The target is Immunity protein 7.

Target sequence: MLAELLTEIERQDEGDGREPLVSLELFFEDNDDHGSIGGNLSEHPGVPAFYATLRRVRDRADVTDVLVGISVVPGGGEWPFSDRVQVVTSAPAGDVHAWVAELVPDSVAQKARAVTVWWG

Starting binder, a nanobody numbered sequentially along its chain: QLQLVESGGGLVQAGGSLRLSCTASGSTSNAGWFRQGPGKEREFVAYITSNGRYTYYADSVKGRFTISRDNAKNTLYLQMNSLKSEDTAVYYCAAPVDGVNGLYVWGKGTRVTVSS

Structure prediction before any mutation:
Amino acid sequence: MLAELLTEIERQDEGDGREPLVSLELFFEDNDDHGSIGGNLSEHPGVPAFYATLRRVRDRADVTDVLVGISVVPGGGEWPFSDRVQVVTSAPAGDVHAWVAELVPDSVAQKARAVTVWWG
Amino acid sequence: QLQLVESGGGLVQAGGSLRLSCTASGSTSNAGWFRQGPGKEREFVAYITSNGRYTYYADSVKGRFTISRDNAKNTLYLQMNSLKSEDTAVYYCAAPVDGVNGLYVWGKGTRVTVSS
């Protein structure tokens, strides 16, 4: 899935500095790079735990989507880095924080029409 | 407001070494080095997690450059060995200041010139 992920990231690049937002499947399928998300955590829960937890959040009736923000693309066949996800929901940030608590985010805050979960 | 100040740039002959430093005015999260060569767009060089456990490099610098950090000094380093003329660029450090908004702070850069 890395090639499809890189293609999507490139398609979203409009030269305006906005970080790309990709689906859970694009970022997580075939991803075994623990540094690609949550790499700052002292006890990393594992990339599969991120995927499983974030899918469970996306499955909620009050959640429209969960998208992965791409911070850095190293190249050379390495997985892109993410330090944030957006939870598209009307739920308050406190509820989202509870839903992702096992991933130990550094902050959870509402921004516009989404709640952003950040590790960093 | 977080501020980043790069230092250590200069003129060096091909095959030589240089160490760049980036001193932050406070604690930083994940952080990295980027560069912009003459007439080129800014490109990724190296990235390190806040705990230093994971490091990442652009293919063009793998095996030659080493990113590290000293969190007690709020300082990020780039050790550059086996320098090539292609490494001539202004080097910038960058760190997110508001991870929720995806905003980064950039230093003003330090110039590295590699001569034959």

All structures here are modeled, and every effect on binding is a prediction rather than a measurement.

## Trial 1: Position 51

With serine in place of Asn51, the nanobody is predicted to bind more weakly. The asparagine rests against target Asn40 and hydrogen-bonds to the target backbone at Gly39 and Asn40. Serine may be too short to do the same, although the variant cannot be placed reliably on the target. The starting design remains the incumbent, the best design so far.

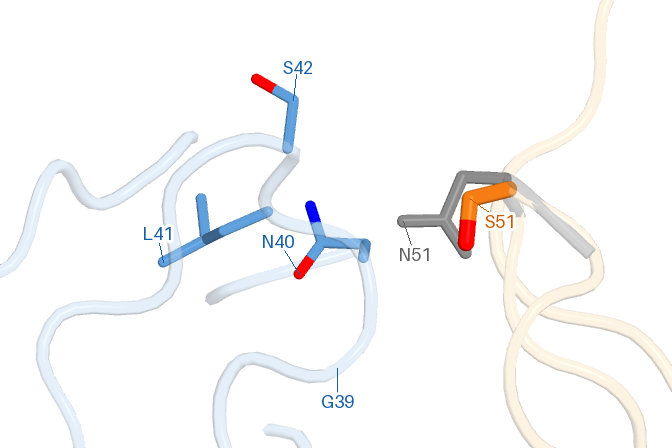
Serine (orange) in place of binder Asn51 (gray), with target Gly39, Asn40, Leu41 and Ser42 in blue. Throughout, dashed lines are the polar contacts of just the one model drawn; the text goes by what most predictions agree on, which may be fewer bonds.

## Trial 2: Position 54

Arginine in place of Tyr54 leaves predicted binding about the same. The tyrosine lies against target His34, Gly35 and Gly39. Arginine keeps the glycine contacts and trades His34 for a salt bridge to target Asp33, while binder Asn51 loses its bond to Gly39. Gains and losses seem to cancel, and the mutation is not kept.

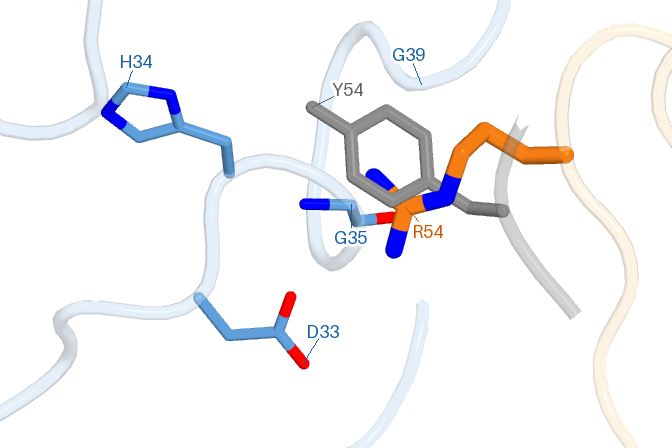
Arginine in place of Tyr54, with target Asp33, His34, Gly35 and Gly39.

## Trial 3: Position 56

A binder with methionine in place of Tyr56 is predicted to bind about as tightly as the incumbent. Tyrosine touches target Asp33, Gly35 and Phe81 and hydrogen-bonds to Asp33. Methionine retains only the Phe81 contact, which suggests that hydrophobic packing matters more here than the hydrogen bond. Tyrosine stays.

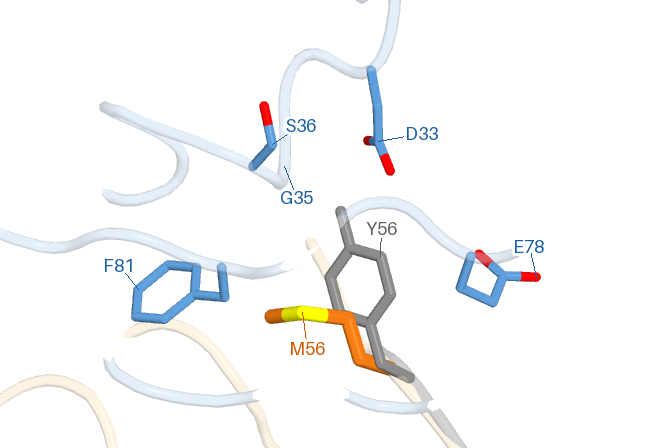
Methionine in place of Tyr56, with target Asp33, Gly35 and Phe81.

## Trial 4: Position 47

Tryptophan in place of Tyr47 makes little difference to predicted binding. Both rings sit against target Val72 and Phe81, so the larger side chain finds no new partner on this hydrophobic patch. The incumbent stands.

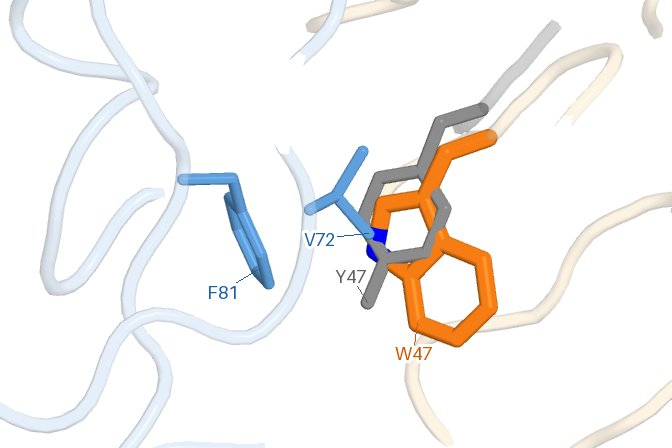
Tryptophan in place of Tyr47, with target Val72 and Phe81.

## Trial 5: Position 104

With arginine in place of Tyr104, predicted binding is essentially unchanged. Tyrosine only grazes target Glu19, Ser71 and Asp83, whereas arginine hydrogen-bonds to the Ser71 backbone. Polar groups give up bonds to water when they pair, which may explain the lack of benefit. The mutation is set aside.

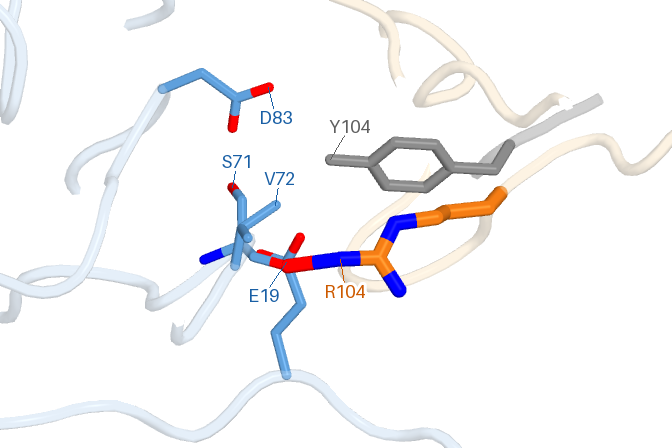
Arginine in place of Tyr104, with target Glu19, Ser71, Val72 and Asp83.

## Trial 6: Position 47

Glutamine in place of Tyr47 gives a design predicted to bind about as well as the incumbent. It keeps the contact with target Phe81 but loses the one with Val72. Taken with the tryptophan result, this suggests a tolerant position that does not require a ring. Tyrosine is retained.

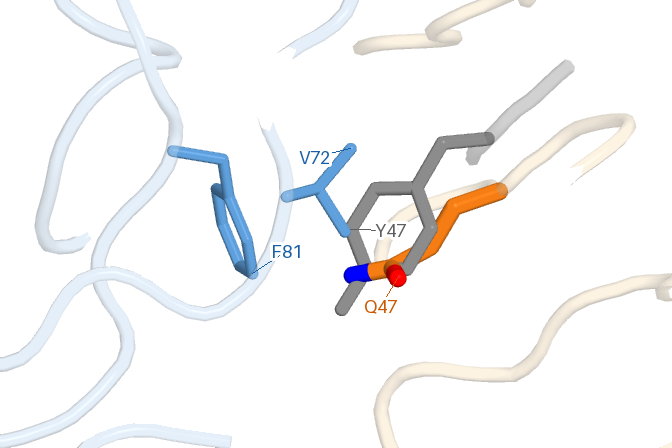
Glutamine in place of Tyr47, with target Val72 and Phe81.

## Trial 7: Position 54

The variant with threonine in place of Tyr54 is predicted to bind more weakly. Threonine touches target Gly39 and hydrogen-bonds to its backbone, but binder Asn51 loses its own bond there. The short side chain also leaves the helical target residues His34 and Gly35 behind, a plausible source of the loss. The incumbent holds.

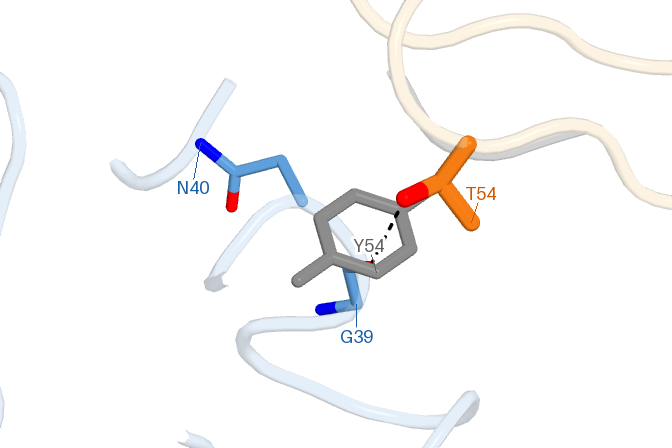
Threonine in place of Tyr54, with target Gly39 and Asn40 and the old binder overlaid on the new pose.

## Trial 8: Position 54

With glutamate in place of Tyr54, the nanobody is predicted to bind much more weakly. No dependable arrangement of the complex emerges, so the new contacts are unknown. A likely reading is that glutamate both removes the ring's packing and brings a negative charge near target Asp33, where arginine could form a salt bridge. The mutation is dropped.

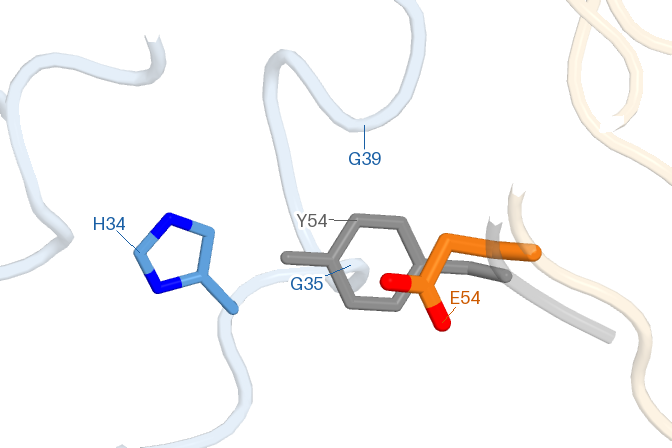
Glutamate in place of Tyr54, with target His34, Gly35 and Gly39.

## Trial 9: Position 56

Aspartate in place of Tyr56 yields a binder predicted to bind far more weakly. Its placement on the target is uncertain, but the tyrosine's surroundings suggest a reason. A short, charged side chain would cover target Phe81 poorly and could repel target Asp33. The starting design is still the incumbent.

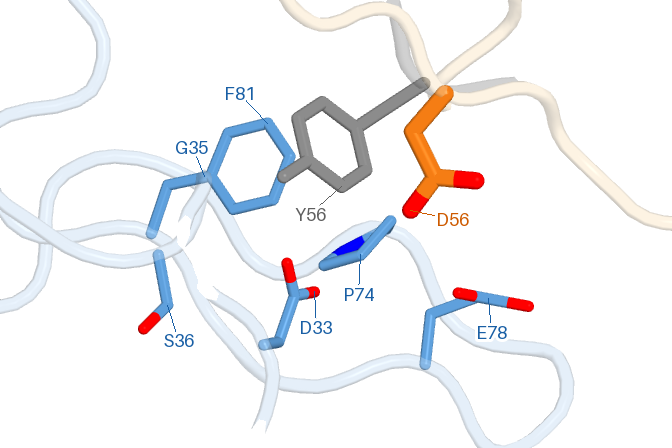
Aspartate in place of Tyr56, with target Asp33, Gly35, Glu78 and Phe81.

## Trial 10: Position 102

With glutamate in place of Gly102, the design is predicted to bind more tightly. Glycine only brushes target Glu19 and Arg84, and glutamate has no lasting target contact, so its own contacts do not explain the gain. Nearby, however, binder Pro96 now meets target Asp83, the backbone of binder Val97 hydrogen-bonds to target Arg84, and binder Asp98 bonds to target Ser107. Replacing a flexible glycine may favor a loop shape that fits better. This variant becomes the incumbent.

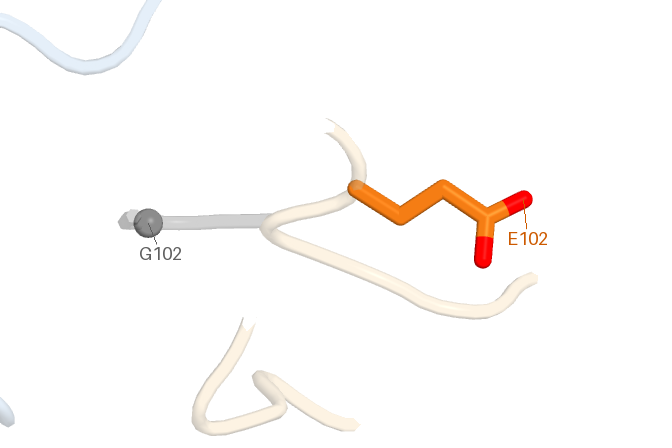
Glutamate in place of Gly102, with the old binder overlaid on the new pose and no target residue near enough to draw.

## Trial 11: Position 97

Given alanine in place of Val97, the new incumbent is predicted to bind more weakly. The backbone hydrogen bond to target Arg84 disappears. Binder Pro96 also leaves target Asp83, and binder Asp98 loses its bond to target Ser107 and its salt bridge with target Lys111. Alanine has the same backbone groups, so valine's branched side chain probably helps hold the loop in position. Valine stays.

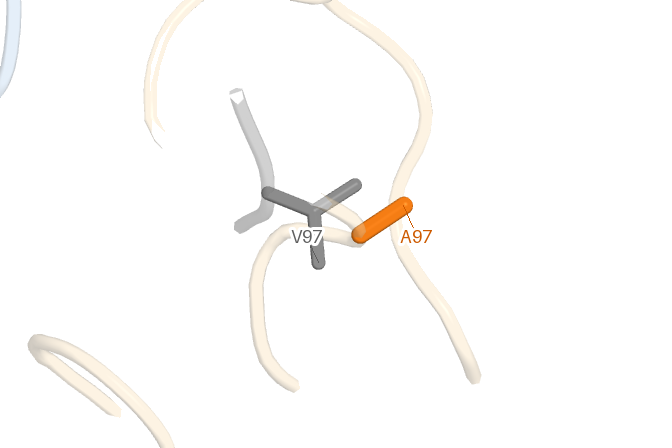
Alanine in place of Val97, with the old binder overlaid on the new pose and no target residue within drawing range.

## Trial 12: Position 54

Arginine in place of Tyr54, now alongside Glu102, produces a design predicted to bind more weakly. The salt bridge to target Asp33 forms again, but none of the tyrosine's packing on His34, Gly35 and Gly39 survives. Binder Asn51, Arg53 and Tyr56 lose hydrogen bonds too. The charge pair apparently cannot cover these losses, so a mutation that is neutral in one background can be costly in another. It is not kept.

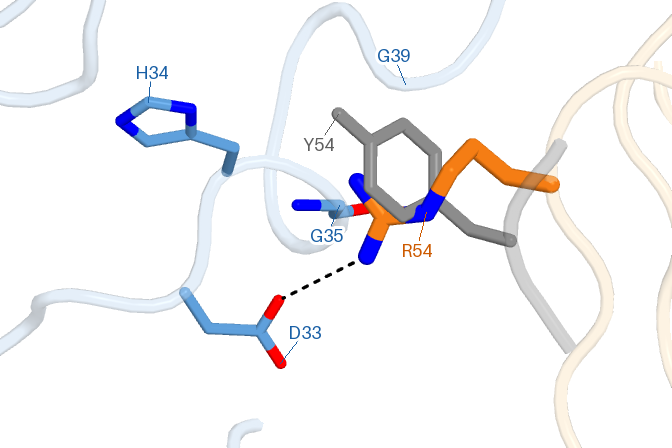
Arginine in place of Tyr54, with target Asp33, His34, Gly35 and Gly39.

## Trial 13: Position 51

A nanobody carrying histidine in place of Asn51 is predicted to bind much more weakly. Histidine touches target Asn40 and Ser42 and still bonds to the Asn40 backbone, but not to that of Gly39. Farther away, binder Tyr56 leaves target Phe81, and binder Asn30 and Tyr47 lose bonds to target Asp83. The bulkier ring may disturb how the whole binder sits. Asparagine is retained.

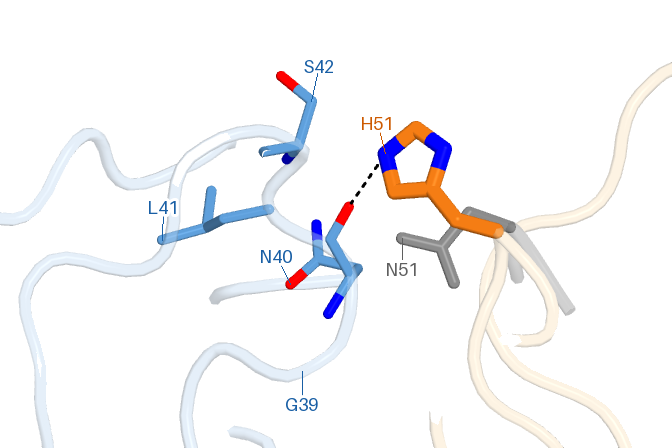
Histidine in place of Asn51, with target Gly39, Asn40, Leu41 and Ser42.

## Trial 14: Position 56

With phenylalanine in place of Tyr56, the binder is predicted to bind more tightly. Removing the hydroxyl ends the hydrogen bonds to target Asp33 and the Gly35 backbone, but the ring stays against Gly35 and Phe81 and adds target Pro74. Binder Tyr57 and Asp59 gain hydrogen bonds to the target backbone at Gly75 and Gly76, respectively. A closer fit to this loop seems to outweigh the losses, which include the bonds from binder Asn30 and Tyr47 to target Asp83. Phe56 joins Glu102 in the incumbent.

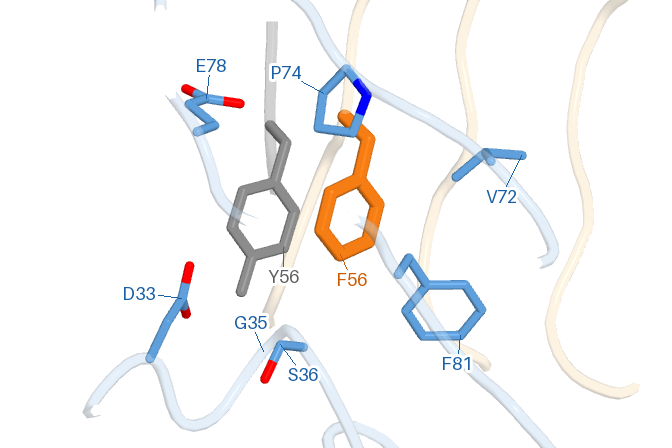
Phenylalanine in place of Tyr56, with target Asp33, Gly35, Pro74 and Phe81.

## Trial 15: Position 100

Glutamine in place of Val100 gives a variant predicted to bind more weakly. Valine rests on target Ala109, while glutamine merely skims target Lys111. Hydrogen bonds return elsewhere, to target Asp83 and Ser107, without rescuing the design, which suggests that the small hydrophobic contact is useful. The incumbent is unchanged.

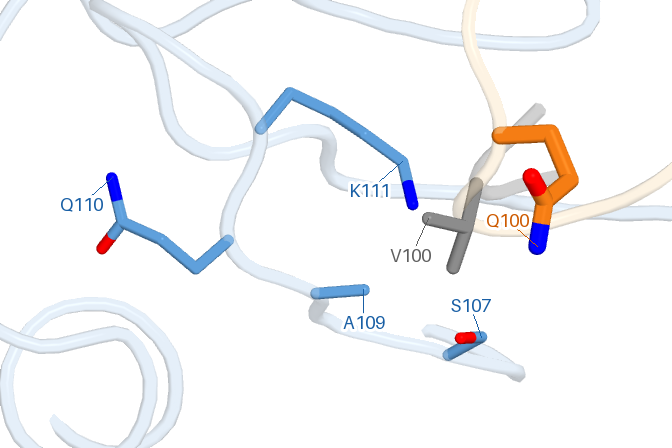
Glutamine in place of Val100, with target Ser107, Ala109, Gln110 and Lys111.

## Trial 16: Position 30

The design with phenylalanine in place of Asn30 is predicted to bind far more weakly. Asparagine touches target Gly120, and the ring adds target Phe81 and Asp83, while binder Asn51 stops packing against target Asn40. These contacts do not readily explain so large a loss, though the ring may crowd the site or shield charged Asp83 from water. The mutation is discarded.

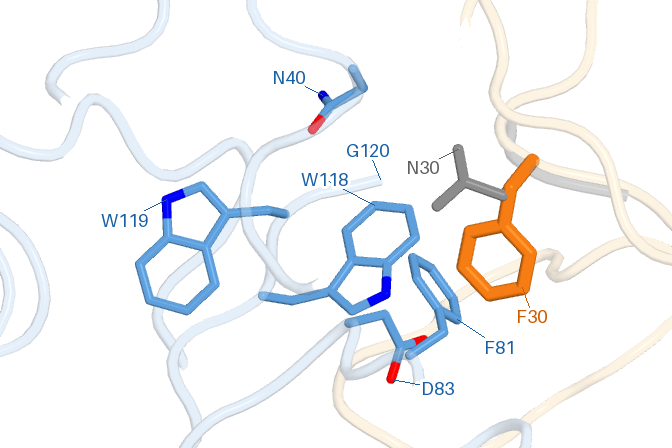
Phenylalanine in place of Asn30, with target Asn40, Phe81, Asp83 and Gly120.

## Trial 17: Position 50

With arginine in place of Ser50, the nanobody is predicted to bind more tightly. Serine hardly reaches target Asn40 and Gly120. Arginine lies against Asn40, bonds to it through its own backbone, and also hydrogen-bonds to the backbone of Gly120. Binder Ser29 and Asn30 gain bonds to target Gly120 and Asn40, respectively, although binder Asn51 loses its bond to the Asn40 backbone. A long hydrogen-bond donor appears well suited to spanning this gap. Arg50 is carried forward.

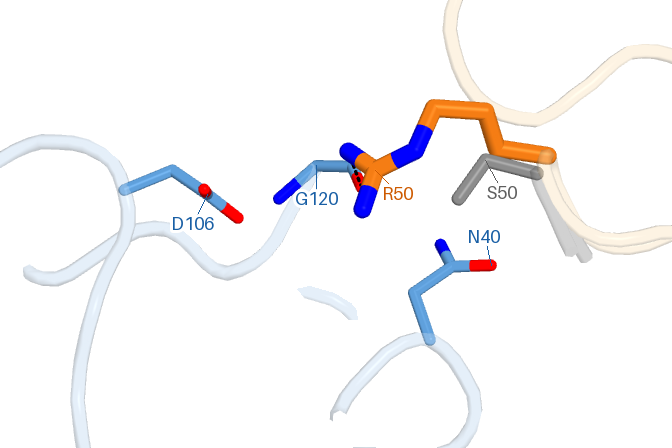
Arginine in place of Ser50, with target Asn40, Asp106 and Gly120.

## Trial 18: Position 30

Glutamate in place of Asn30 results in a design predicted to bind much more weakly. In the incumbent, asparagine hydrogen-bonds to target Asn40 and touches target Phe81. The variant's model is too uncertain to read for contacts, but a longer, negative side chain near target Asp83 could bring both crowding and repulsion. Asparagine stays.

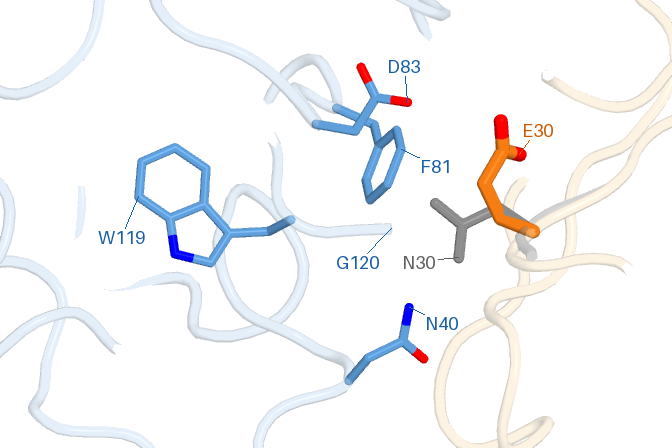
Glutamate in place of Asn30, overlaid on the earlier design's pose, with target Asn40, Phe81, Asp83 and Gly120.

## The resulting design

The best design overall has arginine in place of Ser50, phenylalanine in place of Tyr56 and glutamate in place of Gly102. It is predicted to bind much more tightly than the starting nanobody, and its interface is modeled with confidence.

Final sequence: QLQLVESGGGLVQAGGSLRLSCTASGSTSNAGWFRQGPGKEREFVAYITRNGRYTFYADSVKGRFTISRDNAKNTLYLQMNSLKSEDTAVYYCAAPVDGVNELYVWGKGTRVTVSS

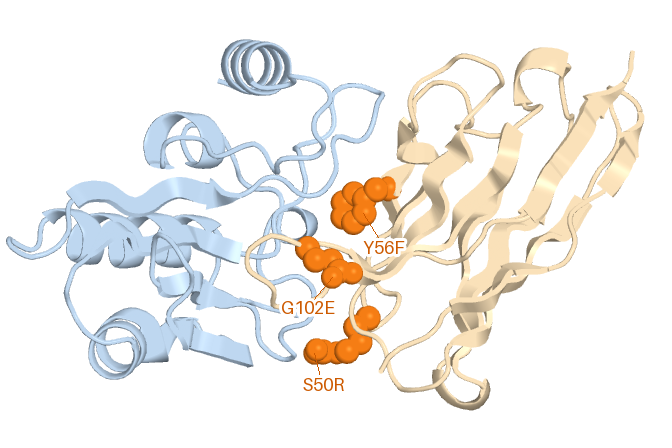
The whole final complex, with the target in pale blue, the binder in pale orange and the side chains that differ from the start as orange spheres.

## What this target wants from a binder

The predictions favor aromatic packing at binder positions 54 and 56, with tyrosine over target His34, Gly35 and Gly39, and phenylalanine against target Gly35, Pro74 and Phe81. Around target Gly39, Asn40 and Gly120, they favor hydrogen-bonding side chains of suitable length: a long arginine at binder position 50 and compact asparagines at 30 and 51.

In the binder loop facing target Arg84, Ser107 and Lys111, they favor valine at 97 and 100 and glutamate over glycine at 102. Val97 and Glu102 may act through loop shape, helping binder Asp98 reach its partners. Binder positions 47 and 104 tolerate the replacements tried, without a predicted gain.

The predictions argue against acidic side chains at binder positions 30, 54 and 56, all near target aspartates. They also disfavor phenylalanine at 30, histidine at 51, glutamine at 100 and shorter side chains at 51, 54 and 97. An added salt bridge or hydrogen bond does not by itself promise tighter predicted binding, so weigh each against the packing and neighboring bonds it displaces.